The target is a thioredoxin family protein from Entomospira.

Target sequence: MRITILGTGSTYCLALQEQIENILTRHQRAARINIENDMDTIATYDVNITPAIVRNGVLVYDKGYPISMEQLERILLG

Starting nanobody (VHH), numbered sequentially along the chain: QVQLVESGGGLVQAGGSLRLSCAASGFTLSSAITYWYRQAPGKEREWVAAIEPGDGSTRYADSVKGRFTISRDNAKNTVYLQMNSLKPEDTAVYYCNVKRKISPGNKEIYWGQGTQVTVSA

Here is the predicted structure of the unmutated complex.
Amino acid sequence: MRITILGTGSTYCLALQEQIENILTRHQRAARINIENDMDTIATYDVNITPAIVRNGVLVYDKGYPISMEQLERILLG
Amino acid sequence: QVQLVESGGGLVQAGGSLRLSCAASGFTLSSAITYWYRQAPGKEREWVAAIEPGDGSTRYADSVKGRFTISRDNAKNTVYLQMNSLKPEDTAVYYCNVKRKISPGNKEIYWGQGTQVTVSA
Repeated sequence: MRITILGTGSTYCLALQEQIENILTRHQRAARINIENDMDTIATYDVNITPAIVRNGVLVYDKGYPISMEQLERILLG
Repeated sequence: QVQLVESGGGLVQAGGSLRLSCAASGFTLSSAITYWYRQAPGKEREWVAAIEPGDGSTRYADSVKGRFTISRDNAKNTVYLQMNSLKPEDTAVYYCNVKRKISPGNKEIYWGQGTQVTVSA
């Protein structure tokens, strides 16, 4: 699976990346996880609140940080 | 394509030894963190050992310290788990896991298919 975090590369984006990595490791999922911080590229996803999460090219979360562990697991695994 | 292939599992008597191998293709293990995990029937997967890129610093779960040794052979692009003084509770499928940091904000996670270790009393 491919996970893209949309955001300016702030501390919140790094924390979210670490949370995603830990969840996917616990659930034995292969993934590529990147932070996209280019504002022109972020704009193509039509989001209003960052950080946002794109899973396999589909926007799945756009309510910013923090996110609950339970909701994050549902987004990554559902 | 990145691939991880575990081997070396089998049936062994308690007190015995096995060496597991994790051979990688499509990238260089010395540039990534390699982990061993195991999963016993009906239990959650647990972390066993890790070896860092570069200098090869190692870490172990308390349950295996002093019995298991993780090592890396860069020429063969292979990570090993030497398992000594095996106990029935070590019975599990053992998985190789690799995490790569390509750049700041770009990470990859890969898994092998696993190798079965069965320790008889």

All structures and outcomes here are computed predictions, and none has been tested by experiment.

Step 1 makes the substitution K107N in the binder's CDR3. Carrying it, the binder is predicted to attach to the target less firmly. Neither this variant nor the starting design can be placed reliably on the target, so there are no contacts to explain the difference. The starting design remains the baseline, meaning the best design so far, on which the next step is built.

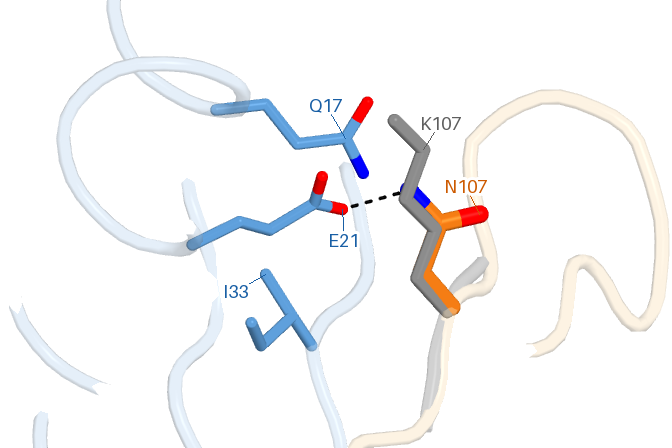
K107N beside target Q17, E21 and I33, with the old side chain in gray, the new one in orange and the target's residues in blue. Only one of the repeated predictions is pictured each time, with dashes for its possible hydrogen bonds; a bond that most other predictions lack is treated as absent in the text.

Step 2, G105I in CDR3, probably makes a better binder, according to the prediction. The design now settles into a defined position, where the backbone of I105 hydrogen bonds to target Q17 and to the backbone of I35, a strand residue that it also rests against. Glycine could form the same hydrogen bonds, so the gain may come from a less flexible loop as well as from packing. G105I joins the baseline.

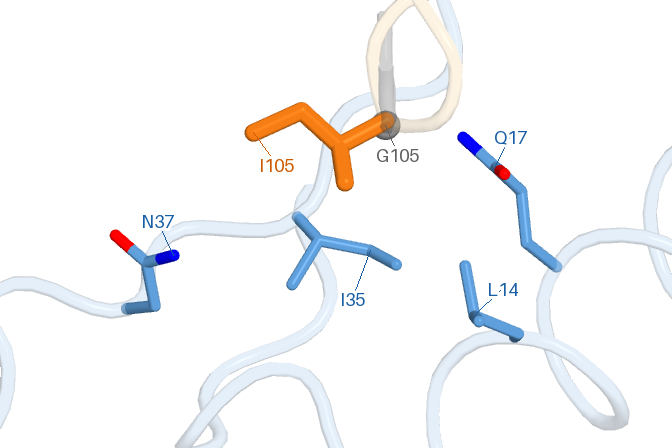
G105I with target L14, Q17, I35 and N37.

In step 3, E108L in CDR3 yields a far looser binder in the prediction. In the baseline, E108 lies against target R32 and forms a salt bridge with it. Leucine has no charge to offer that strand arginine, and the variant has no dependable placement, which suggests that the charge pair helps position the loop. E108 stays.

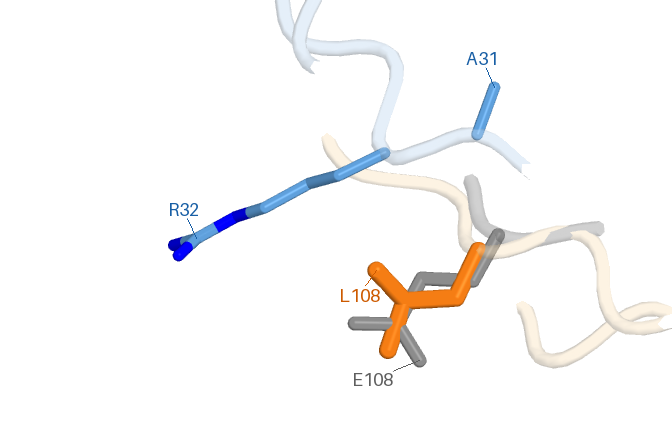
E108L with target A31 and R32.

After I105V in step 4, predicted affinity is about unchanged. Valine keeps the backbone hydrogen bonds to target Q17 and I35 and still sits against I35. The extra carbon of isoleucine seems to add little here. The baseline keeps I105.

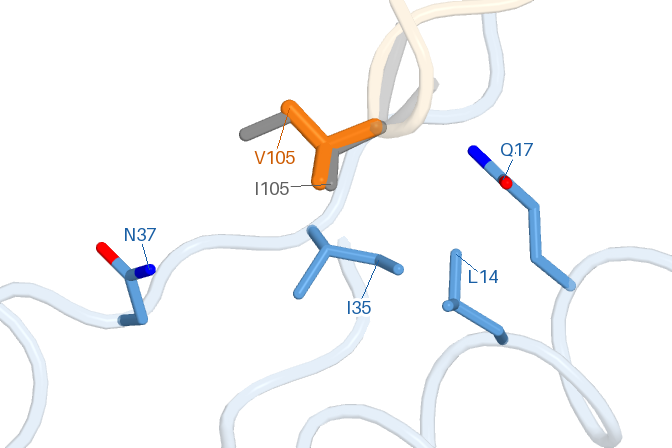
I105V with target L14, Q17, I35 and N37.

Step 5 puts I109Y in CDR3, and the binder is expected to attach much less firmly. I109 lies against E21 on the target's helix, while its backbone hydrogen bonds to that of A31 on the strand. With tyrosine, no clear binding mode emerges. The ring may be too large to fit beside the helix while the backbones stay paired. I109 is retained.

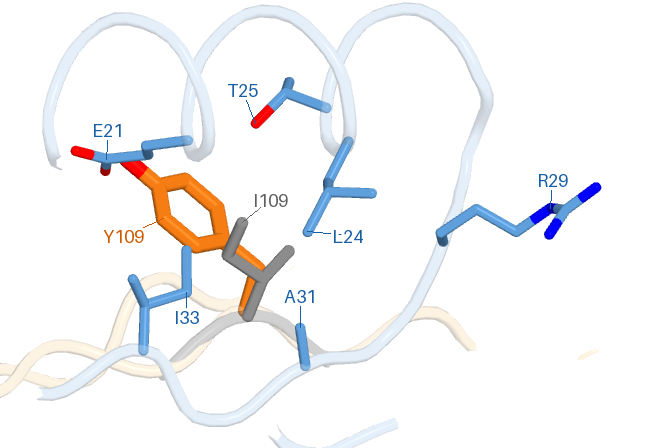
I109Y laid onto the earlier design's pose, with target E21, L24, T25, R29, A31 and I33.

Step 6 combines K101Q, I105G and N106E, all in CDR3, and the computed result is probably a worse binder. In the baseline, K101 has no lasting contact with the target, N106 only grazes Q17, I33 and N34, and I105 holds on to Q17 and I35. The variant's position is uncertain. Restoring glycine undoes the gain of step 2 and could account for the drop, but the effects of the other substitutions cannot be separated out. None is kept.

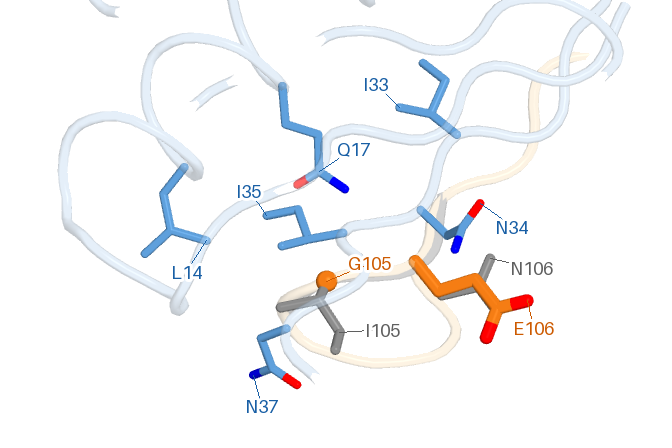
I105G and N106E with target L14, Q17, I33, N34, I35 and N37.

In step 7, K99R near the start of CDR3 yields a binder modelled as looser. K99 rests against T25 on the target's helix and hydrogen bonds to it. Arginine keeps the contact and the positive charge but loses the hydrogen bond, perhaps because its longer side chain and flat tip meet the threonine less well. K99 stays.

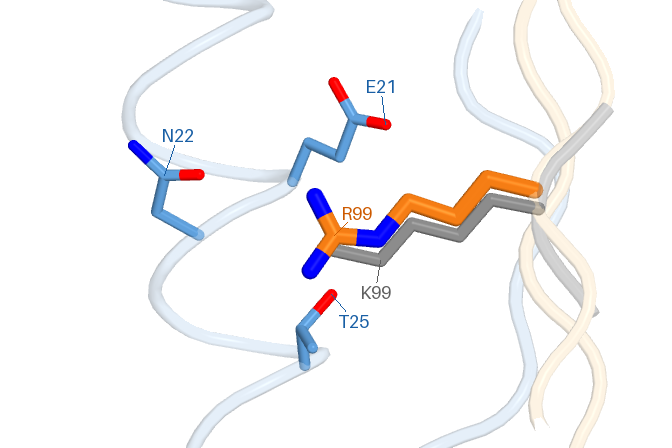
K99R with target E21, N22 and T25.

Following P104R, I105L and K107E in step 8, computed affinity turns out much lower. Of these CDR3 residues, P104 brushes target L14 and Q17, and I105 engages Q17 and I35. K107 lies along target Q17, forms a salt bridge with E21 and pairs its backbone with I33. The variant cannot be placed with any certainty. Putting a negative charge next to E21 is a plausible cause, though this step does not isolate it. All three substitutions are dropped.

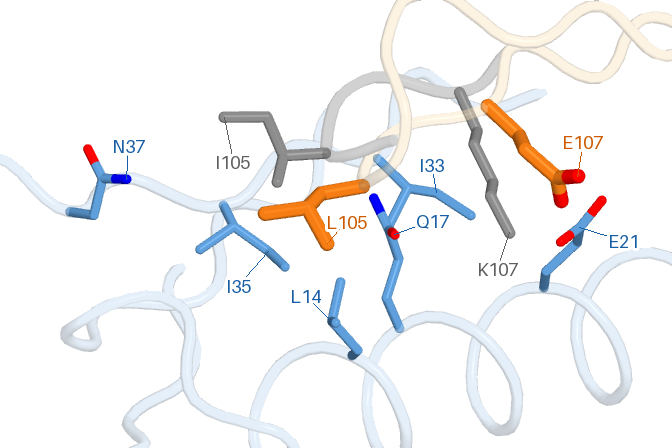
K107E and I105L laid onto the earlier design's pose, with target L14, Q17, E21, I33, I35 and N37.

With K99S in step 9, the binder is predicted to hold the target far less firmly. Lysine's packing and hydrogen bond at target T25 give way to a complex with no settled arrangement. Serine can form hydrogen bonds, but it is probably too short to reach the helix. That would also explain why it costs more than arginine, which still touches T25. The baseline keeps K99.

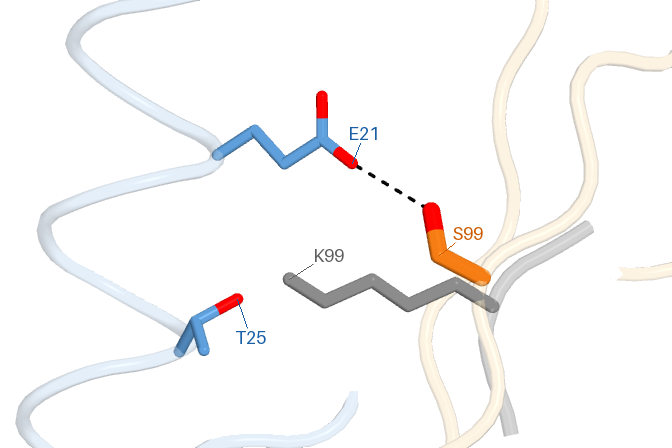
K99S with target E21 and T25.

Step 10, K107R, is computed to be a probable improvement. Arginine preserves lysine's salt bridge with target E21, its packing against Q17 and its backbone pairing with I33, and it adds a hydrogen bond to Q17. Its broad guanidinium group can donate hydrogen bonds in several directions, which may suit a glutamine and a glutamate one helical turn apart. The gain comes even though the binder's framework loses contacts with target Q28, namely a hydrogen bond from R45 and packing by Y95. K107R joins G105I in the baseline.

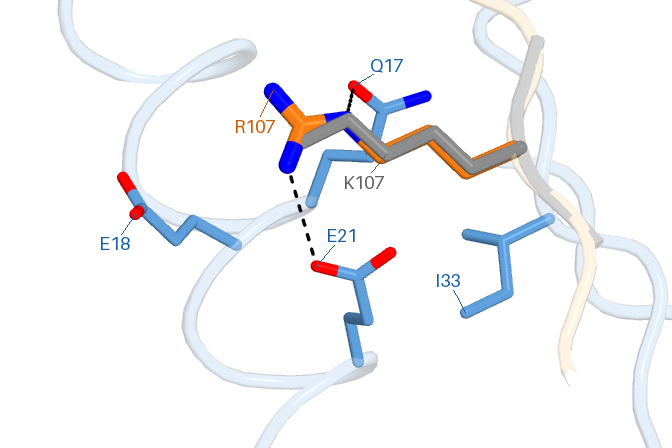
K107R with target Q17, E18, E21 and I33.

K99Y, applied in step 11, yields a much looser predicted binder. The baseline's lysine still touches and hydrogen bonds to target T25, whereas the tyrosine variant finds no reliable fit. A rigid ring presumably cannot follow the path of a slender, flexible chain, and it also removes a positive charge near the acidic target E21. K99 again stays.

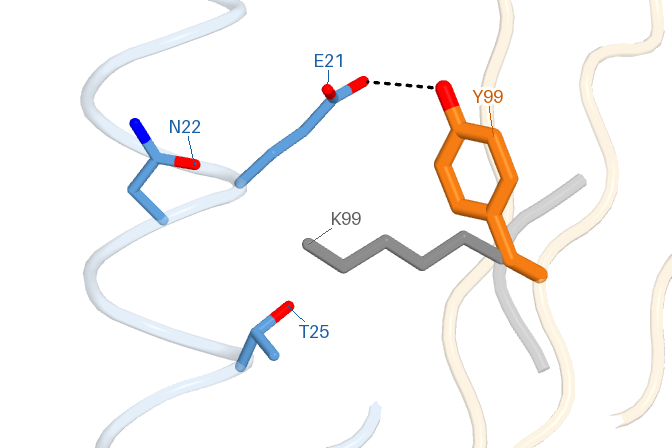
K99Y with target E21, N22 and T25.

Expected affinity after R107W in step 12 is far lower. Arginine ties the loop to target Q17, E21 and I33, and with tryptophan the binder's location becomes unclear. The indole offers plenty of surface but cannot form the salt bridge with E21, so bulk appears to be no substitute for charge on this polar face of the helix. R107 is retained.

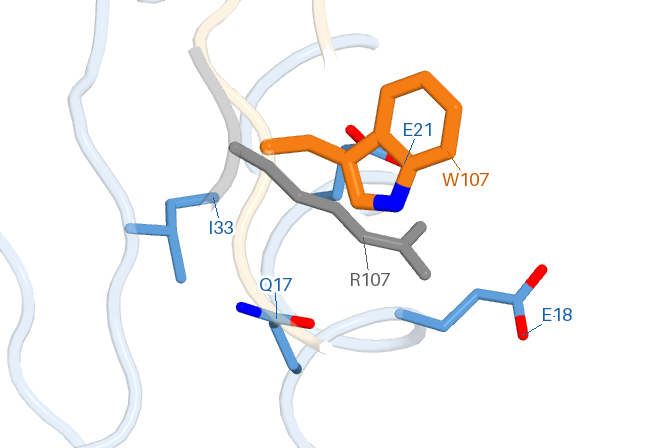
R107W laid onto the earlier design's pose, with target Q17, E18, E21 and I33.

Carrying I109L in step 13, the binder is modelled as attaching less firmly. Leucine keeps the backbone hydrogen bond to target A31 but leans on L24 instead of E21. Elsewhere, binder R45 regains its hydrogen bond to target Q28, and R107 adds a salt bridge with target E18. These contacts do not readily explain the decline. One possibility is that isoleucine, which branches close to the backbone, better supports the extended shape needed for strand pairing. I109 stays.

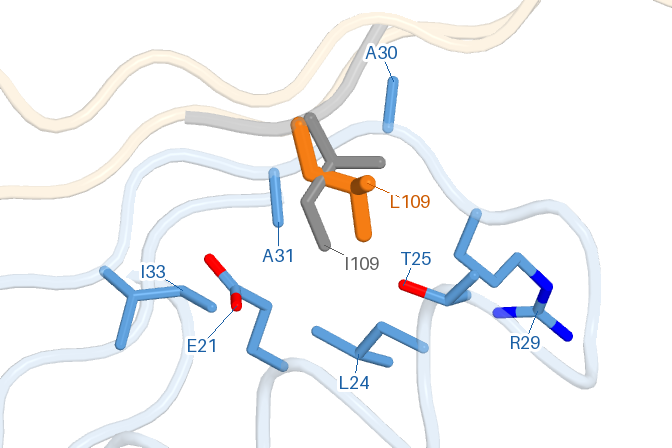
I109L with target E21, L24, T25, A31 and their neighbours.

Step 14, I109R, is predicted to make what is probably a far worse binder. Isoleucine's contacts with target E21 and A31 are replaced by an unresolved placement. Although E21 is acidic, a positive charge here does not help. Together with the tyrosine and leucine results, this suggests that the space between the target's helix and strand suits a compact nonpolar side chain. The baseline is unchanged.

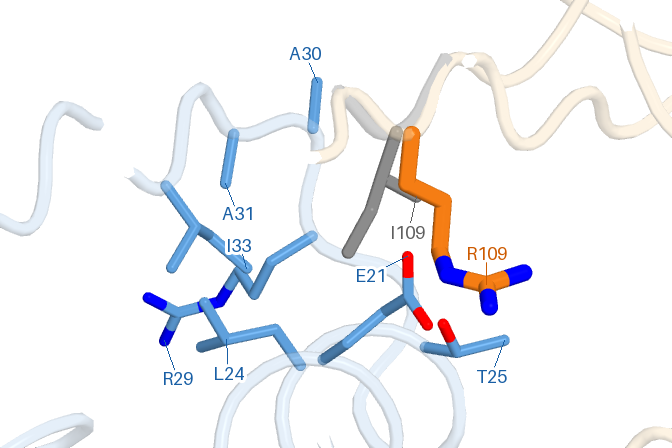
I109R laid onto the earlier design's pose, with target E21, L24, R29, A31 and their neighbours.

In step 15, I105S yields a binder predicted to be roughly equivalent to the baseline. Serine loses the backbone hydrogen bond to target Q17 but still pairs with and touches I35. Serine, valine and isoleucine perform alike while glycine does worse, so even a small side chain may be enough to steady the backbone pairing. I105 is retained.

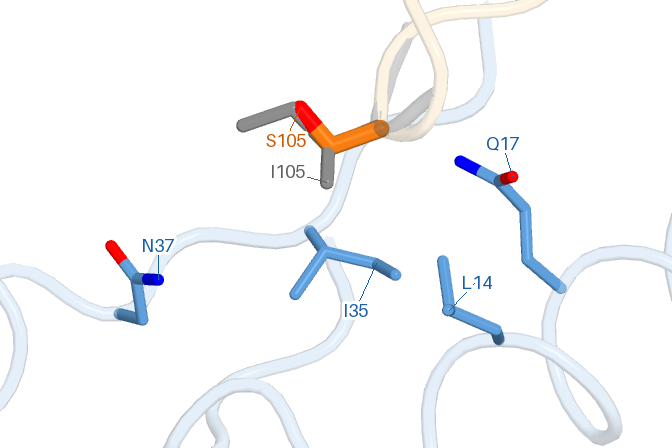
I105S with target L14, Q17, I35 and N37.

Following I105M in step 16, predicted affinity turns out higher. Methionine keeps the backbone hydrogen bonds to target Q17 and I35 and the packing against I35, and it also reaches the target's loop residues G9 and N37. Its long, unbranched side chain seems to find surface that the shorter residues miss. The baseline now carries M105 and R107.

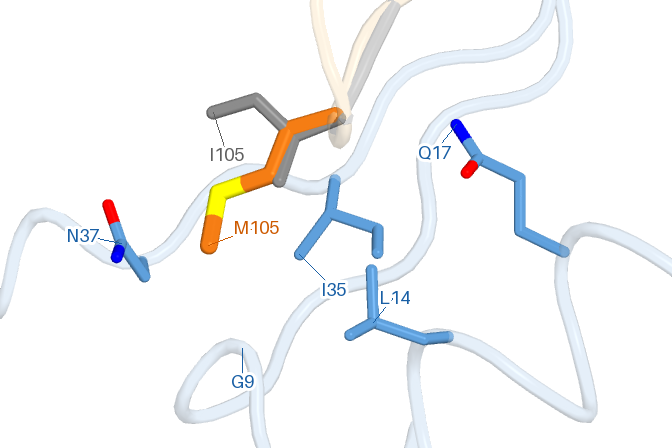
I105M with target G9, L14, Q17, I35 and N37.

With R107E in step 17, the binder is expected to attach far less firmly. Arginine's salt bridge with target E21 and hydrogen bond to Q17 give way to a variant with no trustworthy position. Glutamate would face both E21 and the nearby E18, so repulsion is a likely reason. Here the charge reversal is tested alone, which supports the suspicion raised in step 8. R107 stays.

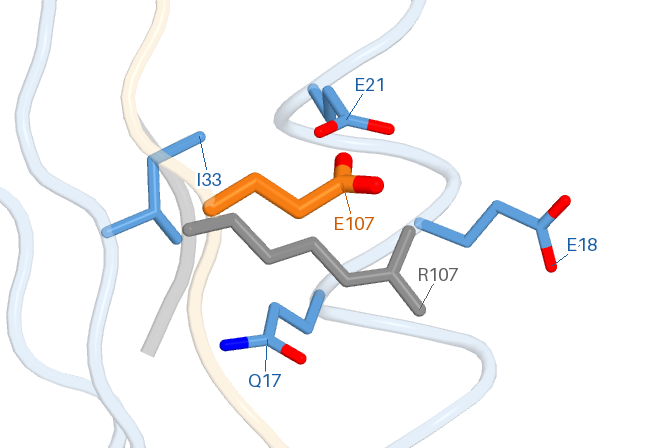
R107E laid onto the earlier design's pose, with target Q17, E18, E21 and I33.

Step 18, R107P, probably gives a much worse binder, by the prediction. The contacts of R107 with target Q17, E21 and I33 can no longer be traced, because the complex is poorly defined. Proline has no charge for E21 and no backbone NH to donate in strand pairing, so it may disrupt both the side-chain and backbone roles of this position. It is not kept.

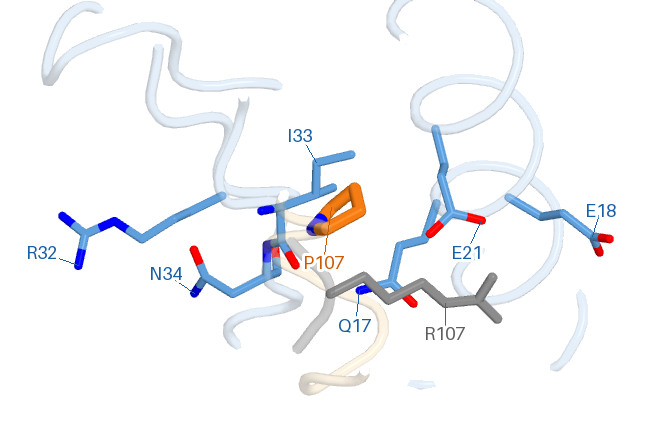
R107P laid onto the earlier design's pose, with target Q17, E18, E21, R32, I33 and N34.

In step 19, D55S in CDR2, together with I102P and Y110F in CDR3, yields a binder computed to be tighter. Positions 55 and 102 have no persistent contact with the target before or after. Y110 only skims target A30 and R32, and F110 makes no regular contact. Elsewhere, R107 gains packing against target E18, while M105 loses its contact with G9. These shifts do not clearly explain the improvement. Proline might stiffen the loop, but no single substitution can be credited. All three are carried forward.

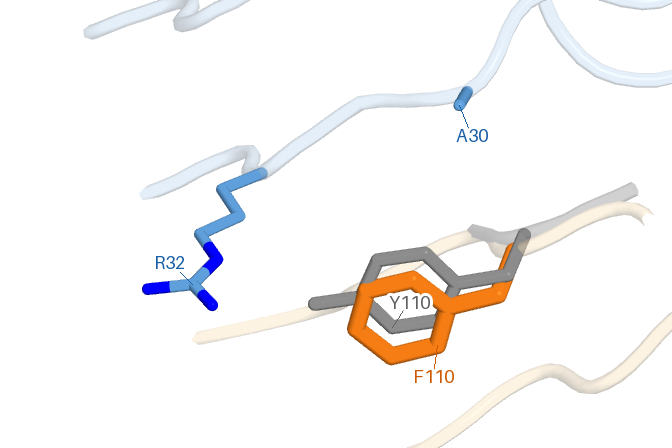
Y110F with target A30 and R32.

The best design overall is the one from step 19, which differs from the start by D55S, I102P, G105M, K107R and Y110F. It is predicted to be a far better binder than the starting design, and its interface is modelled with moderate confidence.

Final sequence: QVQLVESGGGLVQAGGSLRLSCAASGFTLSSAITYWYRQAPGKEREWVAAIEPGSGSTRYADSVKGRFTISRDNAKNTVYLQMNSLKPEDTAVYYCNVKRKPSPMNREIFWGQGTQVTVSA

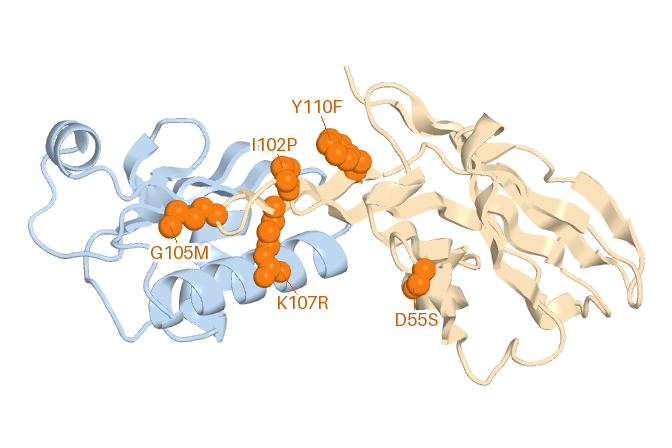
The whole final complex, with the target in pale blue, the binder in pale orange and the side chains that differ from the start as orange spheres.

Against this target, the predictions favor a CDR3 that runs along the target's strand while its side chains reach the neighbouring helix. Binder positions 105, 107 and 109 pair their backbones with target I35, I33 and A31, respectively. The framework adds packing at one end, with R45 against target Q28 and W111 against T25, Q28 and R29, though neither position is varied here.

On that backbone, position 107 does best with a long, positive side chain facing target Q17, E18 and E21, with arginine ahead of lysine. Position 108 favors glutamate, opposite target R32. Position 109 favors isoleucine, against target E21 and L24, and position 99 favors lysine, hydrogen bonded to target T25. Position 105 is the most forgiving of these: serine, valine and isoleucine are about equal, and methionine, which extends to target N37, does better.

The predictions disfavor glycine at 105, loss or reversal of the positive charge at 107, leucine in place of the acid at 108, large aromatic or basic residues at 109, and short or aromatic residues at 99. Even the conservative substitutions K99R and I109L lower predicted affinity, so side-chain shape appears to matter at those positions as well as chemistry.